Student: We have a minibinder and its target, a DUF7768 domain-containing protein from Bacillota, possibly just one domain of it.

Target: MLITNAKYLKKIVKENSRIYVCSPLSAHTKGGIQLNMLSARDKCNYLNGMFKDTNVKVWASHSYLPMFLDDNVLSERELAIKFGMELLSISDILYVFGDKISSGMKNEIMYAISNNIPIVYESNVKHKLFKFLKEE

Starting binder: SRRERHRRKADRLVEALEDSAAAARRRLERNGDEELLAELDRQLEIARSIIREWIEDFLAEADDDD

Backbone model:
């Protein structure tokens, strides 16, 4: 099982790798949720730029769907989670960033570990990621 | 077969995307959010295009190892 810093991303990405972006969505305010969605979209843009001459694909499911679904409505939250897990199941890399490890992120991280999907993390989330992994 | 298993995963992914889209549409229609319905349609076409490419690469992998 590979868990490594994002500075090594280019060493593990292949020509056609599929990168699933894992970052927080939920926040105490609508403004906080919107910032989380924008941050995920910005990260996708950054990664797409980094691999622009390749067939690498990048997706953050919550960067598009949350604007149309209410995460506080159980049935809508369950649909979003199912979509994310189906997409992650055919992804090559879980890319982790953010200021926290949310419950949704914990599920994605545990899925990646269970299915031997490499985890790549940004330095800012390292402490919280490894704290979560130690507790598991 | 491996090809059949990959196709089933691809079908489930498409179904999950469309189920989420249908729920979003029902919410926006209930609320009368005509502007957001138009935006939903635009964003779904982008998402479908991206997901189709992911699936094509994934299905091609099934052919490589048989």
């Amino acid at each position: 099982m590979l868990i490594t810093n994002a500075k090594y991303l280019k060493k593990i990405v292949k020509e056609n790798s599929r990168i699933y972006v894992c970052s927080p969505l939920s926040a105490h305010t609508k403004g906080g949720i919107q910032l989380n969605m924008l941050s995920a979209r910005d990260k996708c843009n950054y990664l797409n730029g980094m691999f622009k001459d390749t067939n690498v694909k990048v997706w953050a499911s919550h960067s598009y769907l949350p604007m149309f679904l209410d995460d506080n409505v159980l049935s809508e939250r369950e649909l979003a989670i199912k979509f994310g897990m189906e997409l992650l199941s055919i992804s090559d890399i879980l890319y982790v960033f953010g200021d926290k490890i949310s419950s949704g992120m914990k599920n994605e991280i545990m899925y990646a570990i269970s299915n031997n999907i490499p985890i790549v993390y940004e330095s800012n989330v390292k402490h919280k990621l490894f704290k979560f992994l130690k507790e598991e | 077969s491996r090809r059949e298993r990959h196709r089933r995963k691809a079908d489930r992914l498409v179904e999950a995307l469309e189920d989420s889209a249908a729920a979003a549409r029902r919410r926006l229609e209930r609320n009368g959010d005509e502007e957001l319905l138009a935006e939903l349609d635009r964003q779904l076409e982008i998402a479908r295009s991206i997901i189709r490419e992911w699936i094509e690469d994934f299905l091609a992998e099934a052919d490589d190892d048989d």

How does the binder sit?

Tutor: All structures and binding outcomes here are computed, not measured. The binder lays two helices against the target. On the first, L13, A16 and L17 gather around target F83, S20 hydrogen-bonds to the backbone of target L79, and R12 and R27 pair with acidic residues. On the second, L40 meets target F68, I51 meets target F83 and L87, and W54 lies between the target's strands and a helix. Each step makes swaps in the template, the best binder so far.

Student: Does swapping A to G at position 16 and I to T at position 50 enhance affinity over the template?

Tutor: No, predicted affinity is greatly diminished, with no reliable pose. Binder A16 rests against target K82, F83 and E86, and binder I50 against target W59. Glycine tends to loosen helices and threonine offers less nonpolar surface, but either swap could be responsible.

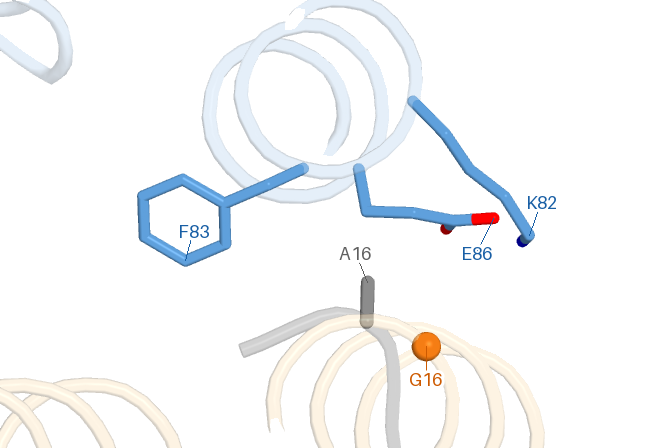
A to G at position 16, overlaid on the earlier pose near target K82, F83 and E86, with the old side chain gray, the new orange and target residues blue. Dashes in these pictures mark polar contacts in a single prediction; the text goes by what most predictions agree on, which may be fewer bonds.

Student: Is L to Y at position 40 an upgrade?

Tutor: No, it's a large predicted downgrade, and the binder finds no convincing placement. Its L40 lies against target F68, where a longer, rigid ring with a hydroxyl may not fit.

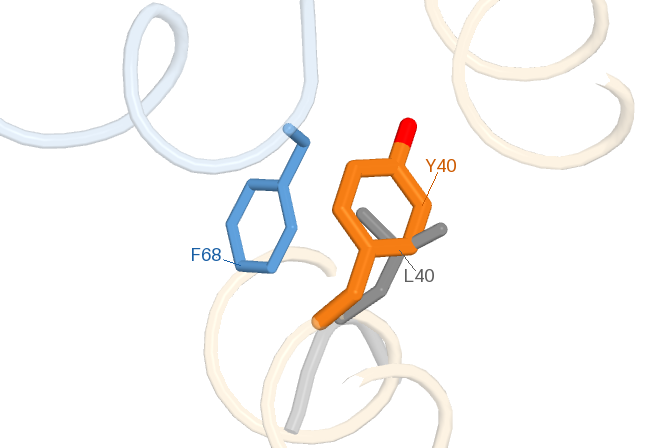
L to Y at position 40, overlaid on the earlier pose beside target F68.

Student: Would L to K at position 13, with L to N at position 36, leave binding unaffected?

Tutor: No, predicted binding drops sharply and the pose becomes uncertain. Binder L13 nestles among target F83, E86, L87 and I90, while binder L36 only grazes target F68. A charge in that mostly oily patch is the likelier culprit, though this step can't separate the swaps.

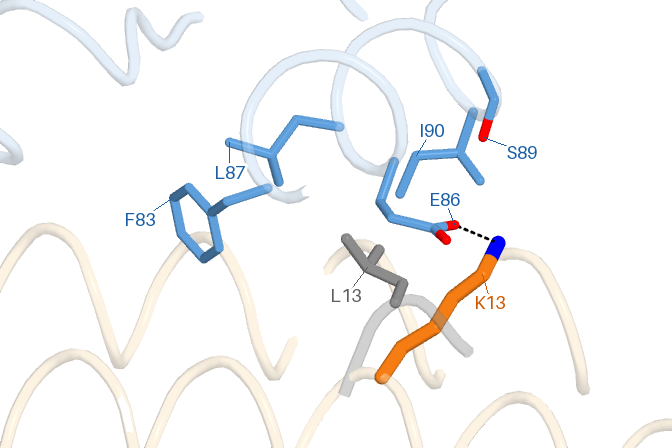
L to K at position 13, with target F83, E86, L87 and I90.

Student: Good or bad for binding: I to P at position 51?

Tutor: Very bad, by the prediction, with no dependable pose. Binder I51 touches target F83 and L87 from within the second helix. Proline lacks the backbone hydrogen a helix needs, so it probably distorts this stretch.

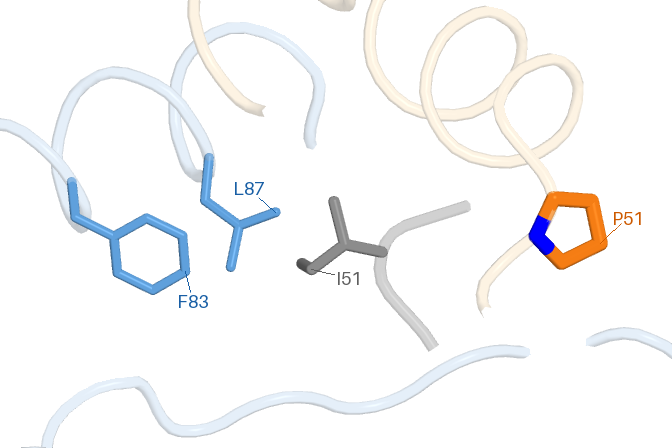
I to P at position 51, overlaid on the earlier pose near target F83 and L87.

Student: Does S to L at position 20 enhance affinity?

Tutor: Yes, predicted affinity is enhanced, and this becomes the template. Serine's hydrogen bond to target L79 gives way to leucine packing against target L65, L69, L79, A80 and F83. Filling that hydrophobic pocket seems worth more than the bond. Binder R27 also gains target L69, while binder A24 leaves target F68.

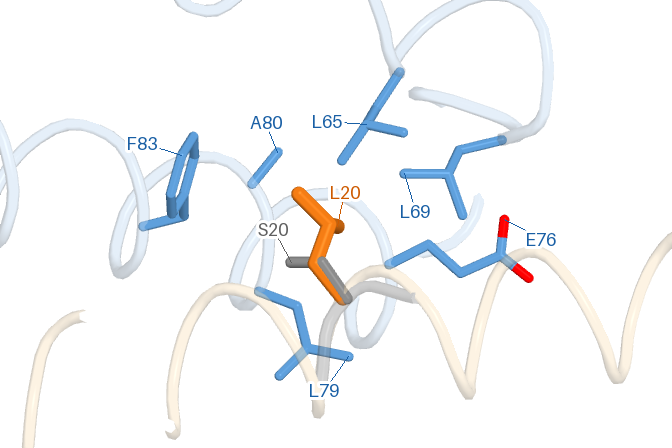
S to L at position 20, among target L65, L69, L79, A80 and F83.

Student: Is L to D at position 20, with R to T at position 27, an upgrade?

Tutor: No, it's a steep predicted downgrade, leaving no trustworthy pose. Aspartate would bring a charge into the oily pocket, and threonine cannot keep binder R27's salt bridge to target E76. Both may contribute.

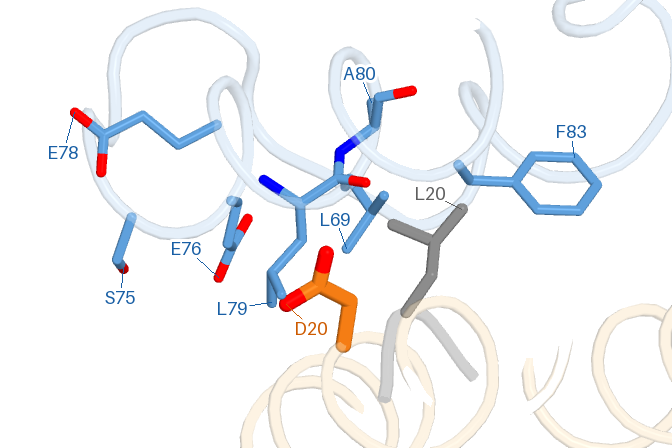
L to D at position 20, overlaid on the earlier pose near target L69, L79, A80 and F83.

Student: Would E to W at position 61 leave binding unaffected?

Tutor: No, it's expected to drop. Binder E61 forms a salt bridge with target R18, despite the like charge of target D92 nearby. Tryptophan makes no lasting contact, so it apparently gives up that pairing for little return.

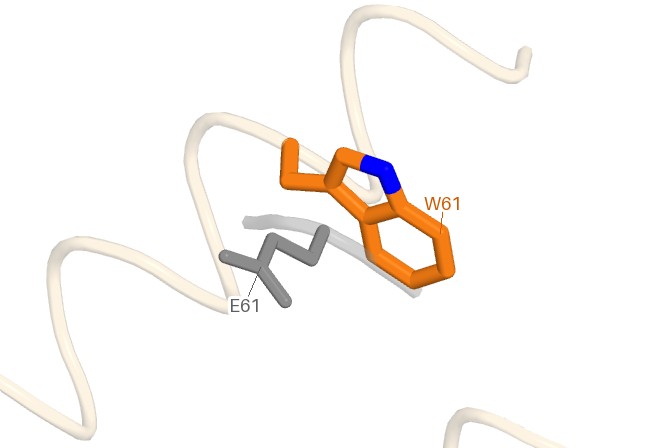
E to W at position 61, with the old binder overlaid on the new pose and no target residue close enough to draw.

Student: Good or bad: R to N at position 27, with W to Y at position 54?

Tutor: Neither, in the prediction, so the template stays. Binder N27 trades the salt bridge for hydrogen bonds to target E76 and the backbone of target F68. Binder Y54 keeps only target I90, whereas tryptophan spans R18, K57, W59, L87 and their neighbors. New polar contacts, including binder E53's salt bridge to target K57, may offset that loss.

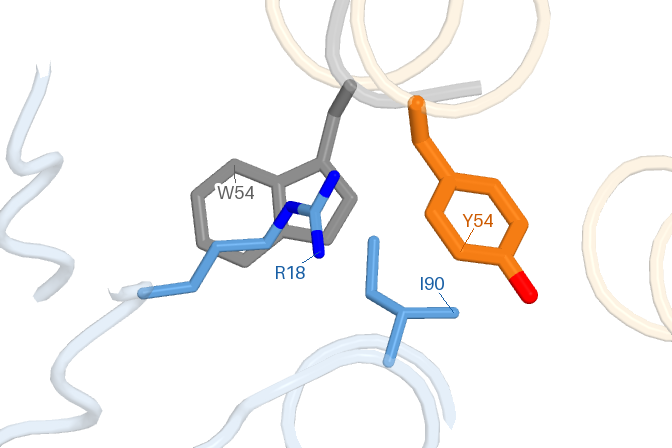
W to Y at position 54, with the old binder overlaid on the new pose, near target R18 and I90.

Student: Does F to Y at position 58 enhance affinity?

Tutor: No, predicted affinity is comparable, and the swap isn't kept. Phenylalanine touches target R18 and I90, and tyrosine retains I90. The added hydroxyl finds no evident partner.

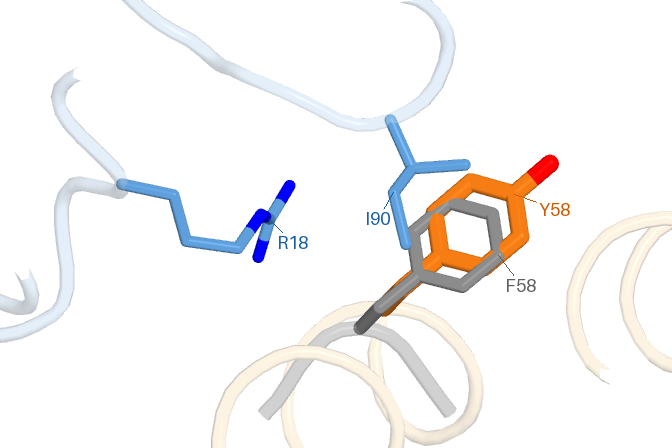
F to Y at position 58, beside target R18 and I90.

Student: Is I to V at position 51, together with F to Y at position 58, an upgrade?

Tutor: Yes, it's a predicted upgrade, and both swaps enter the template. Binder V51 keeps target F83 but lets go of W59 and L87, while binder Y58 stays on target I90. Tyrosine alone changes little, which points to valine or the combination. Perhaps the smaller side chain lets the helices settle, since binder A16 gains target E86 and binder D57 gains target R18.

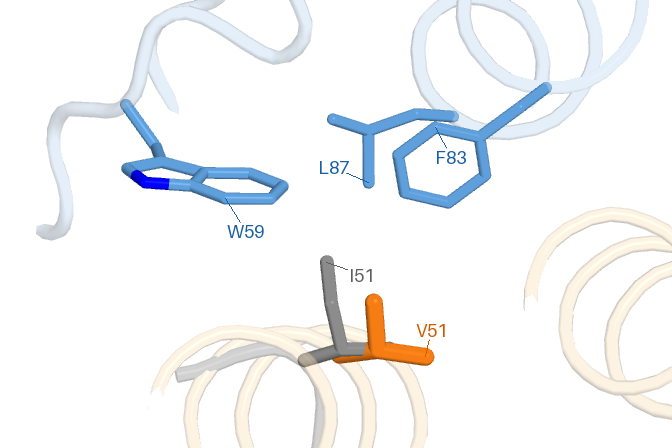
I to V at position 51, near target W59, F83 and L87.

Student: Would I to K at position 50 leave binding unaffected?

Tutor: Yes, it's predicted to be essentially unaffected, so the template stands. Both side chains lie on target W59. Lysine's carbon chain can presumably cover the ring while its charge stays in water.

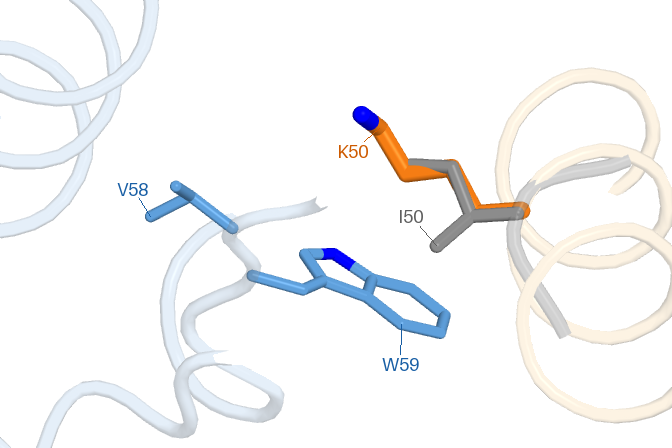
I to K at position 50, beside target V58 and W59.

Student: Good or bad: L to I at position 13?

Tutor: The prediction is very bad. Isoleucine keeps target E86 and I90 but loses F83 and L87, and binder K9, R12 and A16 lose packing too. Its branch lies closer to the backbone, which probably spoils the fit. Being hydrophobic seems insufficient here.

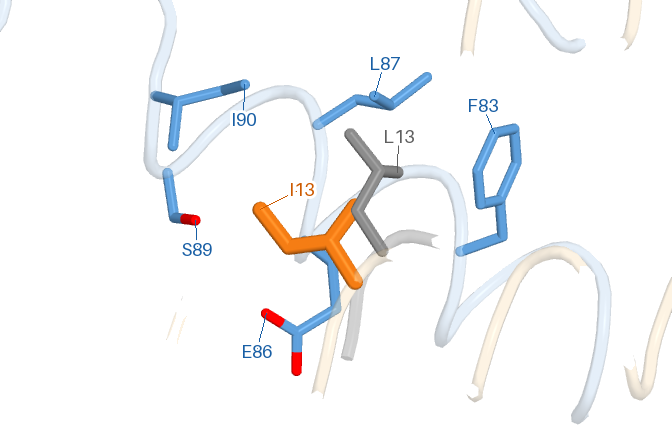
L to I at position 13, with target F83, E86, L87 and I90.

Student: Does A to W at position 47 enhance affinity?

Tutor: No, computed affinity is comparable, and alanine stays. Tryptophan keeps target W59 and adds L65 and F68, but binder R12 and A16 stop packing against target E86. The gains and losses may cancel.

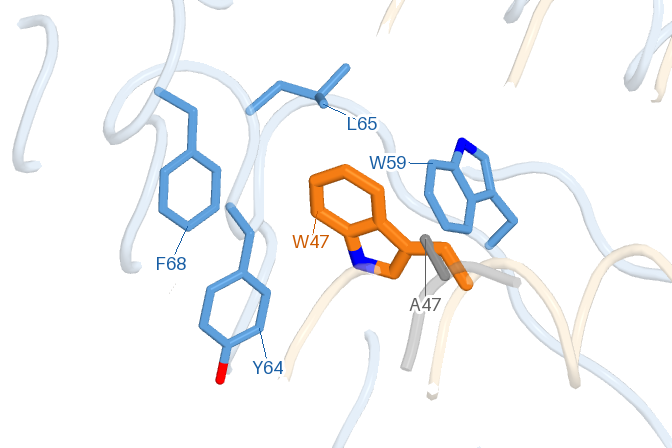
A to W at position 47, among target W59, Y64, L65 and F68.

Student: Is W to Y at position 54, by itself, an upgrade?

Tutor: No, it's a predicted downgrade. Tryptophan reaches target R18, I19, Y20, K57, W59, L87 and S91, while tyrosine touches only I90, and new salt bridges nearby don't appear to compensate. The earlier neutral result involves another template and asparagine at binder position 27, so the cost seems to depend on context.

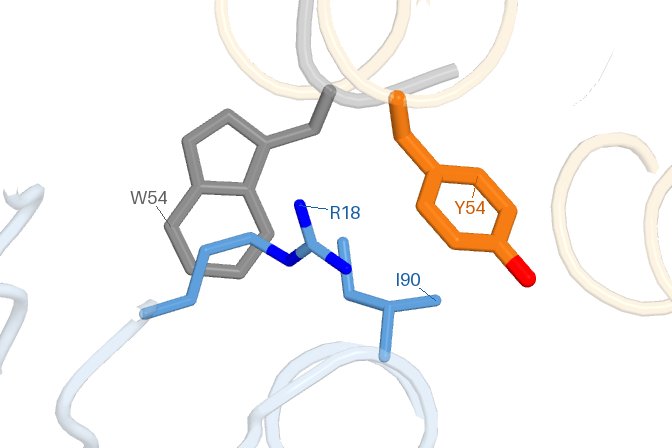
W to Y at position 54, with the old binder overlaid on the new pose, beside target R18 and I90.

Student: Would L to R at position 20 leave binding unaffected?

Tutor: No, modelled binding falls steeply, and no pose is credible. Arginine is long and charged, probably a poor match for the pocket leucine fills around target L65, L79 and F83.

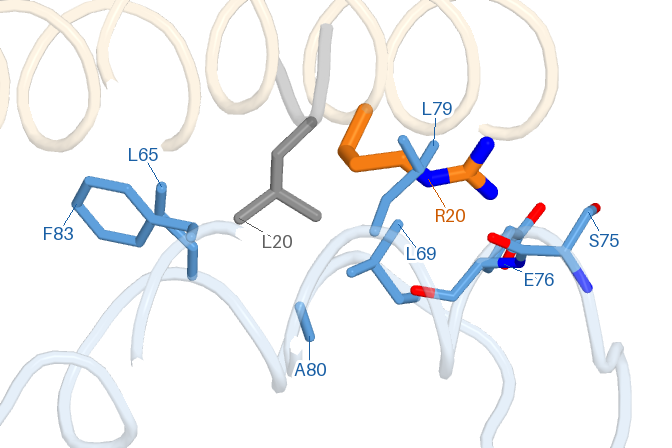
L to R at position 20, overlaid on the earlier pose near target L65, L69, L79 and F83.

Student: Good or bad: D to W at position 19?

Tutor: Neither good nor bad, as predicted, so it isn't adopted. Both residues merely brush target L79, suggesting that the large ring has little to cover.

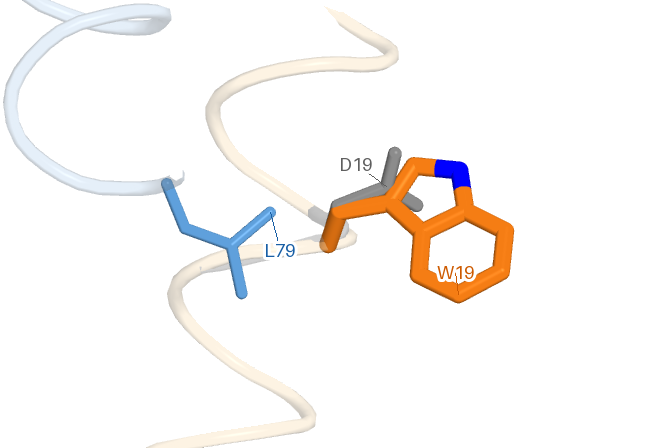
D to W at position 19, near target L79.

Student: Does K to H at position 9 enhance affinity?

Tutor: No, expected affinity is comparable, and lysine stays. It leans on target I90, which histidine hardly reaches, so that contact appears to contribute little.

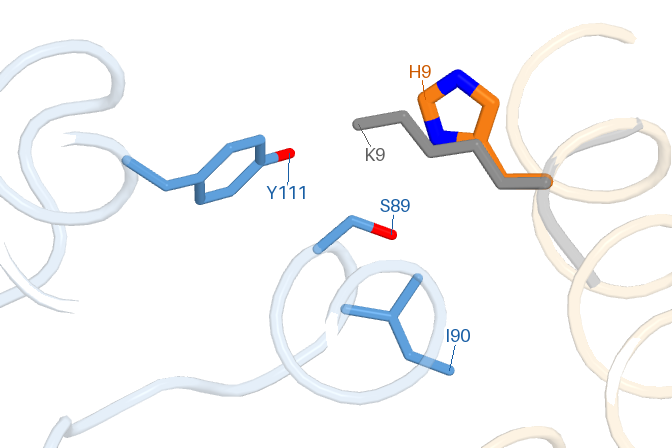
K to H at position 9, near target S89, I90 and Y111.

Student: Is V to T at position 14, with I to K at position 50, an upgrade?

Tutor: No, it's a predicted sideways move, and neither is kept. Binder position 14 has no stable target contact with either residue, and binder K50 again lies on target W59.

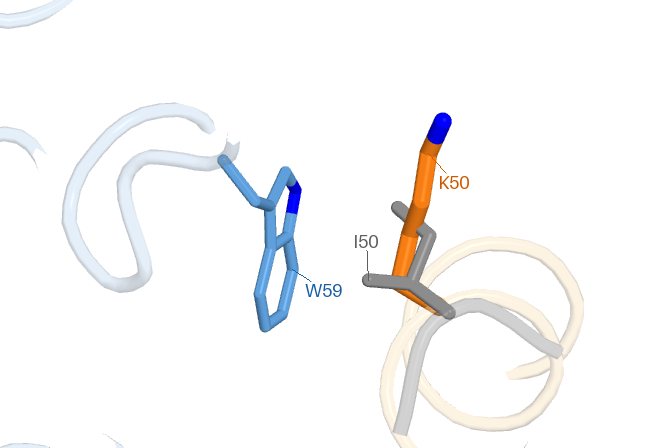
I to K at position 50, beside target W59.

Student: Which design comes out best?

Tutor: The one carrying S to L at position 20, I to V at position 51 and F to Y at position 58. It's predicted to bind far better than the start, with a confidently modelled interface.

Final binder: SRRERHRRKADRLVEALEDLAAAARRRLERNGDEELLAELDRQLEIARSIVREWIEDYLAEADDDD

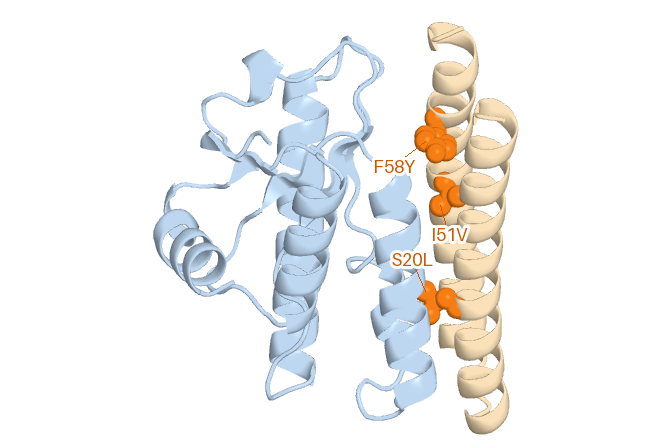
The whole final complex, with the target pale blue, the binder pale orange and the side chains that differ from the start as orange spheres.

Student: So what does this target want from a binder?

Tutor: The predictions favor well-fitted nonpolar side chains around target F83: leucine at binder positions 13 and 20, and valine at 51, alongside tyrosine at 58. They also favor leucine at 40 against target F68, tryptophan at 54 across the target's strands, and glutamate at 61 paired with target R18. Binder positions 9, 14, 19, 47 and 50 tolerate some change, though added bulk at 19 or 47 brings no clear gain. Avoid charge in the pocket at 20, isoleucine at 13, tyrosine at 40 and proline at 51, and be wary of lysine at 13 and glycine at 16, which appear only in paired swaps.